Nanobody mutations at the surface of a fungal ferroxidase

A leucine on a short loop is the most distinctive residue of this site on a ferroxidase from Agaricomycotina. In the starting model, side chains from both the framework and the binding loops (CDRs) of a 118-residue nanobody gather around it.

Target sequence, possibly one domain of the protein: MNPSPLSAEDYHKLSDRAMDNILESLEEAIDAGVGRNAEEGWESGVLTLSCGPHGTYVLNKQPPNQQIWLSSPLSGPKRYDYSLGVWFYTRDGSTLKQLMEAELAELAGESVGVWVERR

Starting nanobody: QVQLVEYGGGSVQAGGYLRLSCVASGSLLGLIVSGWYRQAPGKERELVASIISEDNIKYADSVKGRFTISRDNAKNTVYLQMNSLKPEDTAVYYCAAVSRYNVREIYWGQGTQVTVSS

Co-folded model of the target and the binder:
């Protein structure tokens, strides 16, 4: 009994949820005063987080590959796949949530909670 | 290539506990995410828990606080400790795993029945 891989409809549902959750997490952090001069943005399916002199994070959906692509000013580009309830990076097994929380904490100097697969 | 075999299913009374095991064999290089799904009669298969590492574990809301997933890499085994079992936990439980080489393919075990009676 082997159910089908991720359908296009499920990909959009899951990736839209992830992008929305990340955006809301960033909005909450910025509203609480976390991070100096950080500014989030959303336009045409692309999420940005400007971190001033540290650079800009960019996240976007990549439907043909069923991935979420991340450009990190600290660690470079990463491409996340989804399976078994998680967005993960195949090269090392790290997750999108783990990367965002670890790097934002480094930049902000304090813990930053980021919801991805669910709030 | 990869074969998954579940152990530990059975019948228990509500409030009881069971521990499921999933032993992997075959070509194990590349397995990166493991997990448990369950399917009750007439319902869709649902994710119960998944694990990439001890720091990256997911649970369904309905089992959080009662179930614990863990992995023993030396034994190529993934466990699901199920405490405080309820009749609604009755289902066939399936082990699942994903290889980094083809993330769109899920390896499945044959399933093991868990029955919780009131």
């Amino acid at each position: 009994m082997n159910p089908s891989p991720l359908s296009a409809e499920d990909y959009h549902k899951l990736s839209d949820r992830a992008m929305d959750n990340i955006l809301e997490s960033l909005e909450e952090a910025i509203d609480a005063g976390v991070g100096r001069n950080a500014e989030e943005g959303w336009e045409s399916g692309v999420l940005t987080l400007s971190c001033g002199p540290h650079g800009t994070y960019v996240l976007n959906k990549q439907p043909p590959n069923q991935q979420i692509w991340l450009s990190s000013p600290l660690s470079g580009p990463k491409r996340y796949d989804y399976s078994l309830g998680v967005w993960f990076y195949t090269r090392d097994g790290s997750t999108l949530k783990q990367l965002m929380e670890a790097e934002l904490a480094e930049l902000a100097g304090e813990s930053v909670g980021v919801w991805v697969e669910r709030r | 290539q990869v074969q998954l075999v579940e152990y530990g299913g059975g019948s228990v009374q509500a409030g009881g506990y069971l521990r499921l095991s999933c032993v992997a064999s075959g070509s194990l290089l590349g397995l990166i995410v493991s997990g448990w799904y369950r399917q009750a009669p007439g319902k869709e298969r649902e994710l119960v828990a998944s694990i990439i590492s001890e720091d990256n574990i997911k649970y369904a809301d309905s089992v959080k606080g009662r179930f614990t997933i863990s992995r023993d890499n030396a034994k190529n085994t993934v466990y699901l400790q199920m405490n405080s079992l309820k009749p609604e936990d009755t289902a066939v439980y399936y082990c699942a795993a994903v290889s980094r080489y083809n993330v769109r393919e899920i390896y499945w075990g044959q399933g093991t029945q868990v029955t919780v009676s009131s």

The structures and binding effects described here are computed predictions, and none has been measured. Residues are numbered sequentially along each chain, without an antibody numbering scheme.

That leucine is the target's Leu84. Beside it lies a strand bearing Val86 and Phe88, followed by a turn from Thr90 to Gly93. Each mutant is made from the best design so far, the incumbent, and compared with it.

1. What does R100K do in CDR3, where the binder's Arg100 hydrogen-bonds to the backbone of the target's Thr90 and Arg91? Predicted binding is about the same, and the incumbent stays. Lys100 only grazes Thr90. Elsewhere, the binder's Arg104 gains contact with the target's Asn65, while some packing on the target's Met1 and Leu84 disappears. The arginine's hydrogen bonds seem to be worth little, or else the retained charge and small rearrangements make up for them.

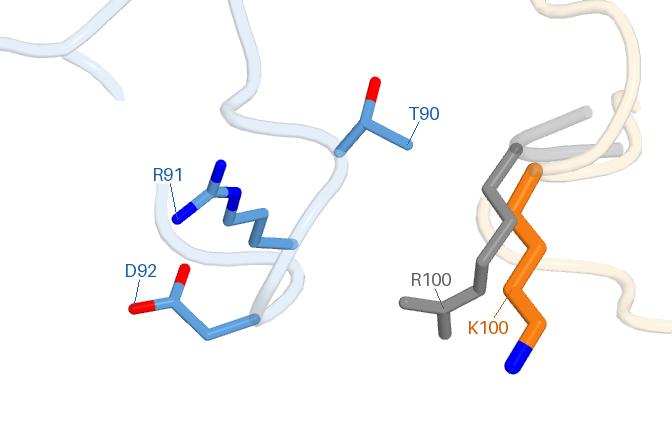
R100K beside the target's Thr90, Arg91 and Asp92, with the old side chain in gray, the new one in orange and target residues in blue. The close-ups each come from a single predicted structure, whose polar contacts are dashed; the text follows the consensus of the predictions, so the two can differ.

2. The binder's Arg104, also in CDR3, hydrogen-bonds to the backbone of the target's Asn65 and both bonds to and packs against Gln66. What follows from R104M? Computed binding goes down sharply, and the mutant has no reliable placement on the target. Methionine offers length but no charge or side-chain hydrogen-bond donor, which suggests that this polar patch needs the arginine's guanidinium tip.

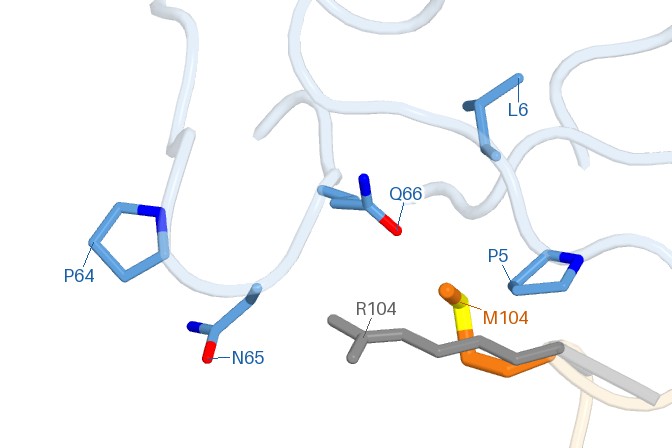
R104M near the target's Pro64, Asn65 and Gln66.

3. How do S50W and I106S fare together? The binder's Ser50 in CDR2 and Ile106 in CDR3 both pack on the target's Leu84, and the serine also hydrogen-bonds to its backbone. Predicted binding is much weaker, with no trustworthy model of the complex. Tryptophan may crowd the leucine from one side while serine withdraws nonpolar cover from another, but their effects cannot be separated.

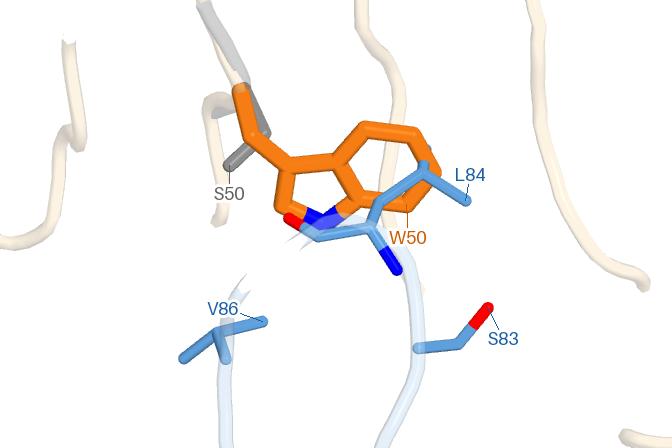
S50W at the target's Ser83, Leu84 and Val86, with the mutant laid onto the earlier design's pose.

4. The binder's Ser34 in CDR1 just brushes the target's Leu84, while Ile106 packs against it. What happens when both shrink, in S34G and I106V? The pair is expected to hurt badly, and its position on the target is uncertain. Valine may leave a gap beside the leucine, and glycine may loosen the strand leading out of CDR1. Either could account for the result.

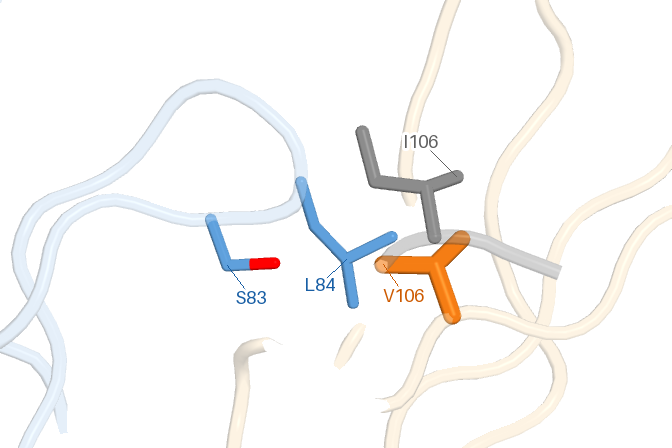
I106V beside the target's Ser83 and Leu84.

5. What is the effect of V98Y with R100W in CDR3? The binder's Val98 rests on the target's Ser83 and Leu84, and Arg100 bonds to the backbone of Thr90 and Arg91. This mutant is far inferior by the score and yields no dependable bound structure. Two large rings may not fit between the loop and the target. The tolerated lysine at position 100 also kept a positive charge that tryptophan lacks, though neither mutation is tested alone.

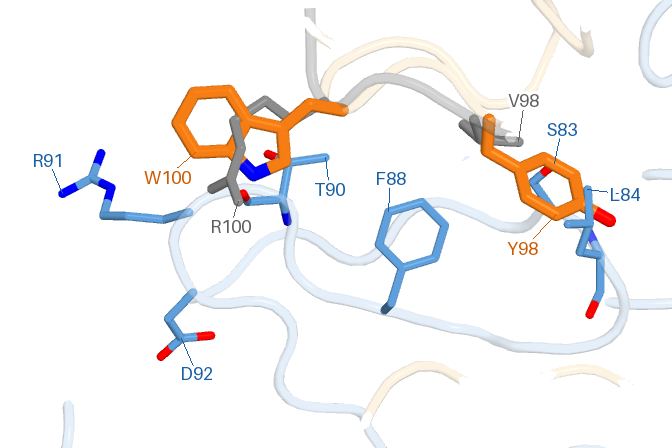
V98Y and R100W near the target's Ser83, Leu84, Phe88 and Thr90, with the mutant overlaid on the earlier pose.

6. In CDR1, the binder's Ile32 packs on the target's Phe88, Thr90 and Gly93, and Val33 spans Leu84 and Phe88. Where do I32F and V33S lead? The predicted effect is strongly negative, and no convincing binding arrangement emerges. Phenylalanine could be too bulky for the turn, while serine could be too small and polar to bridge the hydrophobic side chains.

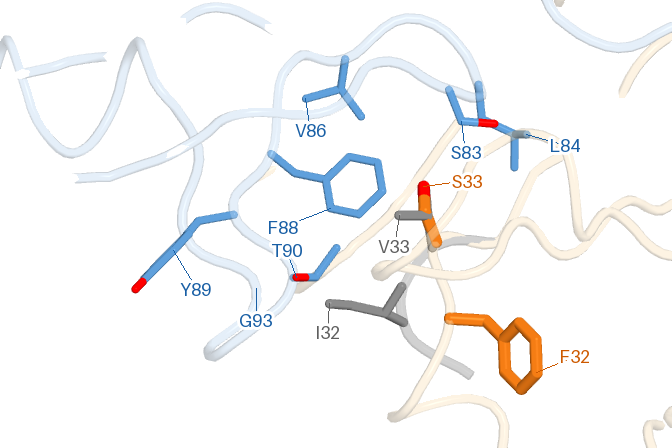
I32F and V33S facing the target's Leu84, Phe88, Thr90 and Gly93, with the mutant laid onto the earlier pose.

7. What about I32Y alone, replacing the binder's isoleucine against the target's Phe88, Thr90 and Gly93? Predicted binding is far weaker, and the model cannot place the nanobody with confidence. Because this is a single mutation, position 32 is responsible. A plausible reading, consistent with the phenylalanine mutant, is that the space suits a compact branched side chain but cannot take a ring.

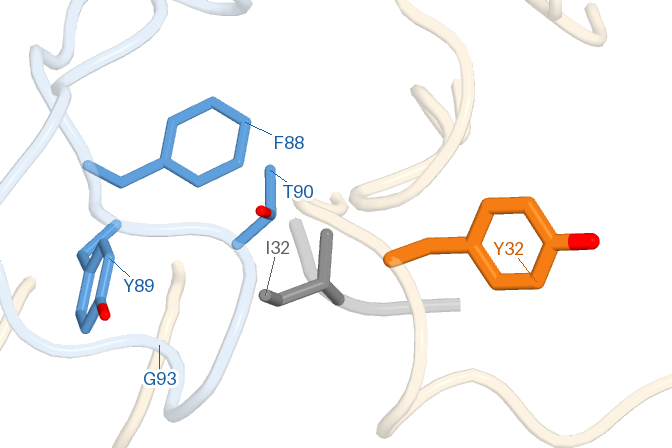
I32Y against the target's Phe88, Tyr89, Thr90 and Gly93, with the mutant superimposed on the earlier pose.

8. How does R104N affect the binder's hold on the target's Asn65 and Gln66, where Arg104 makes hydrogen bonds? Computed binding goes down steeply, leaving the complex poorly defined. Asparagine can donate hydrogen bonds, but it is short and neutral. Since neither methionine's length nor asparagine's polarity suffices, the site probably needs reach together with a charged, hydrogen-bonding tip.

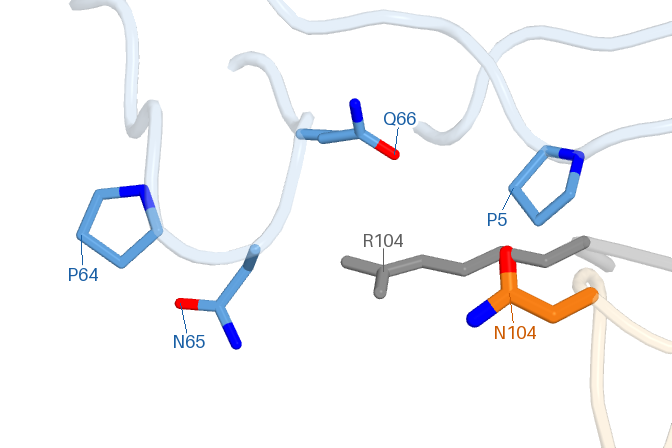
R104N near the target's Pro64, Asn65 and Gln66.

9. The binder's Gly35, at the end of CDR1, makes only slight contact with the target's Leu84. What comes of G35D? It is expected to hurt greatly, and no credible docked structure results. Glycine probably leaves room for the leucine, whereas aspartate would put both bulk and a charge into a nonpolar pocket. A residue with little contact can still matter for the space it leaves.

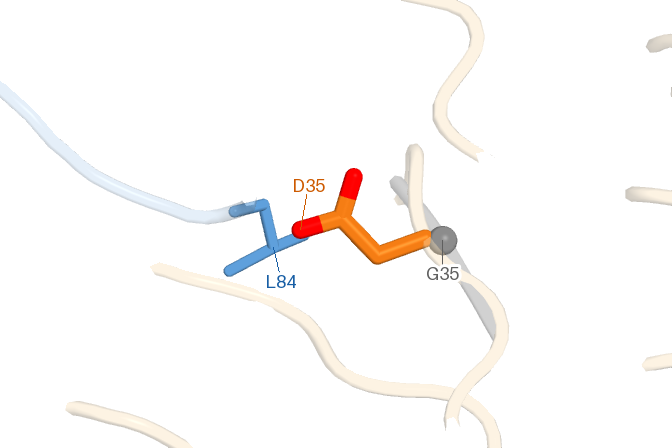
G35D next to the target's Leu84, with the mutant laid onto the earlier pose.

10. What does K58N do in CDR2, where the binder's Lys58 packs on the target's Val86 and Glu117 and forms a salt bridge with the glutamate? Predicted binding is stronger, and this mutant becomes the incumbent. Asn58 lightly touches the target's Gly85, Val86 and Arg118, and the binder's Asn56 gains packing on the target's Gln98. These contacts do not fully explain the gain. Exposed salt bridges often contribute little, and removing a positive charge near Arg118 may be favorable.

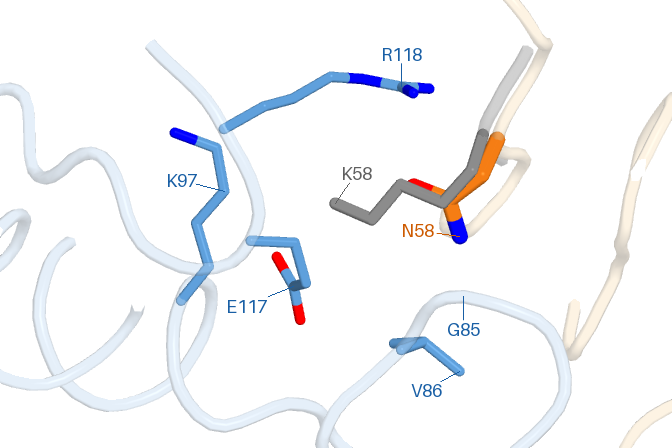
K58N among the target's Gly85, Val86, Glu117 and Arg118.

11. How does the new incumbent respond to G30S with R100K? The binder's Gly30 in CDR1 has no lasting target contact, and Arg100 now only skims the target's Thr90. Computed binding is essentially unchanged, so neither mutation is kept. Neither new residue settles against the target, and some of the binder's packing on Ser83, Leu84 and Val86 is lost. Position 100 again appears to accept either basic side chain.

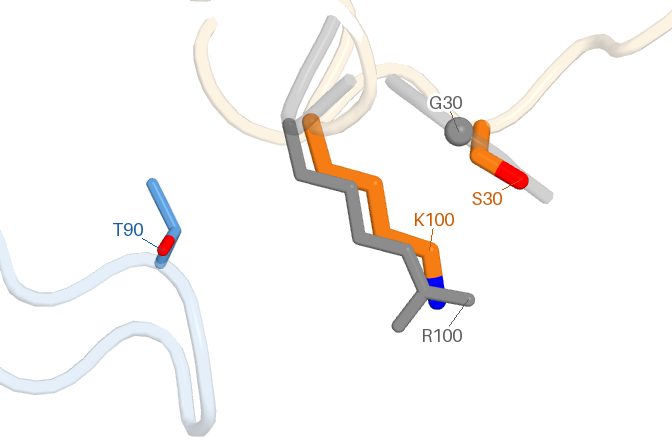
G30S and R100K, shown with the target's Thr90.

12. What happens with I32V, which takes one carbon from the binder side chain lying on the target's Phe88, Thr90 and Gly93? The predicted effect is negative, and the incumbent stands. Val32 still packs on Phe88 but loses Thr90 and Gly93. Unlike the aromatic replacements, it preserves a defined complex, though in this setting it seems too short to reach the turn.

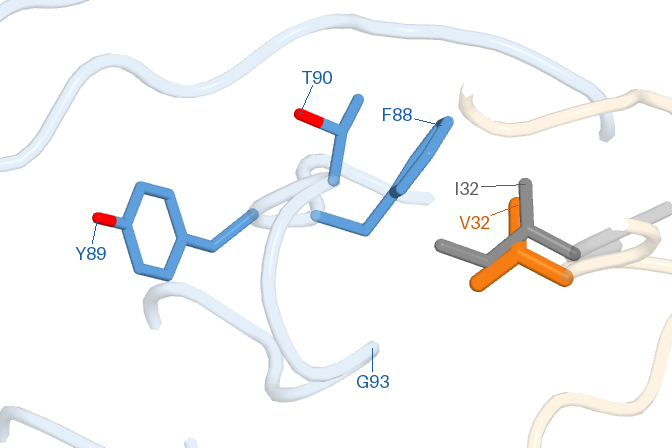
I32V facing the target's Phe88, Thr90 and Gly93.

13. In CDR2, the binder's Ile52 packs on the target's Val86, Phe88 and Gly93, while Glu54 has no consistent partner. What do I52T and E54G do together? The mutant is superior by the score, and both mutations carry forward. Thr52 packs on Gly93 and hydrogen-bonds to its backbone, and Gly54 lightly meets the target's Asp92 and Gly93. Packing on Val86 and Phe88 from position 52 is lost, as is that of the binder's Val98 on Ser83 and Leu84. The new hydrogen bond may help, as may removing a negative charge near Asp92, but the credit cannot be divided.

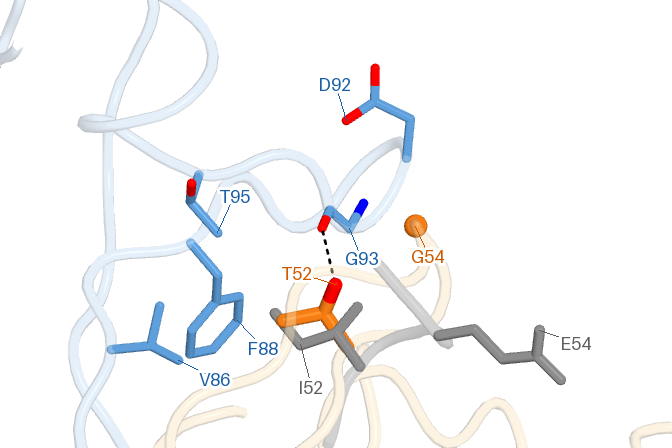
I52T and E54G near the target's Val86, Phe88, Asp92 and Gly93.

14. What is the outcome of T52Y with I106Y? The binder's Thr52 bonds to and packs on the target's Gly93, and Ile106 lies against Leu84. Predicted binding is much weaker, and the nanobody's placement becomes unreliable. Tyrosine at 52 removes the short hydroxyl-bearing side chain, and either ring could crowd the interface. Every replacement of Ile106 has scored poorly, but always alongside another mutation.

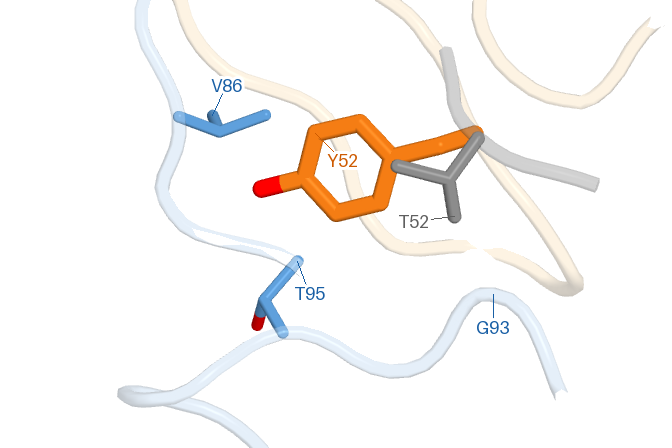
T52Y near the target's Val86, Gly93 and Thr95.

15. The binder's Asn56 in CDR2 packs on the target's Thr95 and Gln98 and hydrogen-bonds to the glutamine. What does N56S change? The predicted effect is neutral, and the incumbent remains. Ser56 has only faint contact with either residue. The asparagine's interactions therefore seem to add little overall, perhaps because water can satisfy these polar groups about as well.

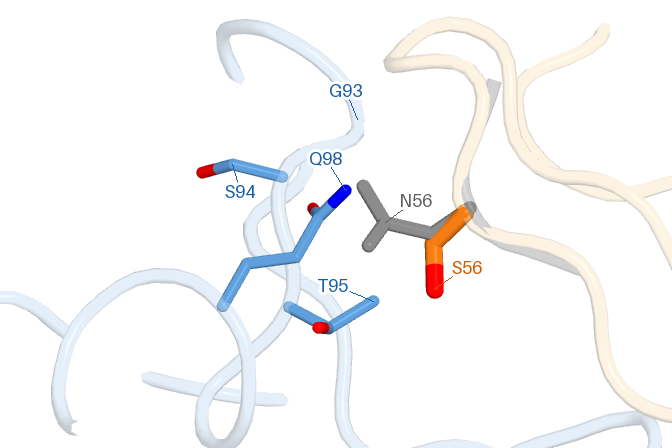
N56S beside the target's Thr95 and Gln98.

16. How do Y59D and A97P fare? The backbone of the binder's Tyr59 in CDR2 hydrogen-bonds to the target's Arg118, and Ala97 at the base of CDR3 grazes Leu84. Computed binding goes down heavily, with no well-supported structure for the complex. Proline removes a backbone donor and may distort the strand supporting CDR3, while losing tyrosine may unsettle the binder's own packing. Any attraction between aspartate and Arg118 evidently falls short.

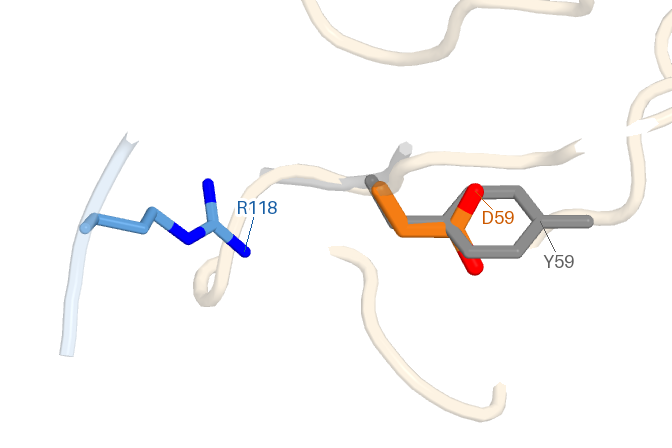
Y59D near the target's Arg118, with the mutant laid onto the earlier pose.

17. What results from I32V with N56G? The binder's Ile32 packs on the target's Phe88, Thr90 and Gly93, and Asn56 packs on Thr95 and Gln98, with a hydrogen bond to the latter. Predicted binding is stronger, making this the incumbent. Val32 contacts Phe88 and Thr90, while Gly56 barely reaches its neighbors. The backbone of the binder's Gly54 now bonds to the target's Gly93 backbone and to Gln98, and the binder's Asn58 bonds to the Gly85 backbone, although Thr52 loses its packing on Gly93. Glycine may let CDR2 settle closer. I32V alone was unfavorable, but that was before I52T and E54G, so neither mutation can be given sole credit.

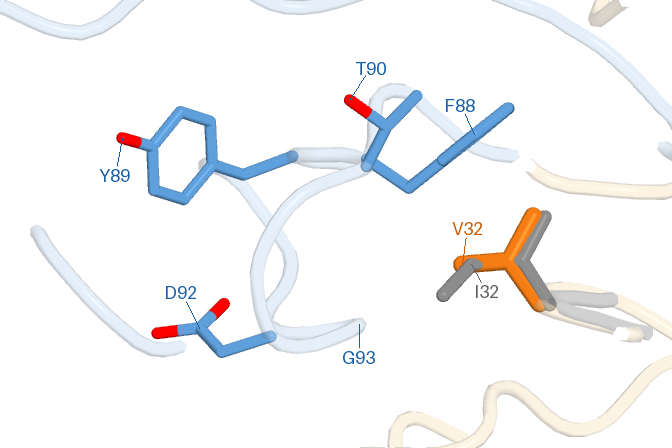
I32V near the target's Phe88, Thr90, Asp92 and Gly93.

The best design overall is mutant 17, which carries I32V, I52T, E54G, N56G and K58N. Its modelled interface is confident, and its predicted binding is far stronger than that of the starting nanobody.

Final nanobody: QVQLVEYGGGSVQAGGYLRLSCVASGSLLGLVVSGWYRQAPGKERELVASITSGDGINYADSVKGRFTISRDNAKNTVYLQMNSLKPEDTAVYYCAAVSRYNVREIYWGQGTQVTVSS

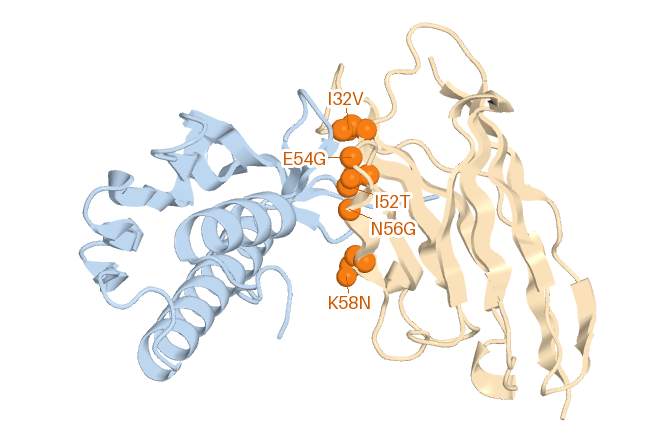
The final complex, with the target in pale blue, the binder in pale orange and side chains that differ from the start as orange spheres.

The predictions favor a close, largely nonpolar pocket around the target's Leu84, lined by the binder's Val33, Tyr37, Leu47, Ser50, Val98 and Ile106, with Gly35 leaving room. The target's Phe88 is covered by the binder's Val32, Val33 and Val103. Position 32 suits a branched aliphatic residue, with the choice of valine or isoleucine apparently depending on the neighboring CDR2.

At the polar edges, the predictions favor arginine at binder position 104 for the target's Asn65 and Gln66, while position 100 takes arginine or lysine. CDR2 does best with small, neutral residues: Thr52, Gly54 and Asn58 hydrogen-bond to the target's backbone at Gly93 and Gly85 and to the side chains of Gln98 and Arg118, with Gly56 close by.

The clearest things to avoid, according to the predictions, are tyrosine at 32, aspartate at 35, and methionine or asparagine at 104. Adding large rings or thinning the packing around Leu84, and placing proline at 97, also look unfavorable, although that evidence comes only from paired mutations.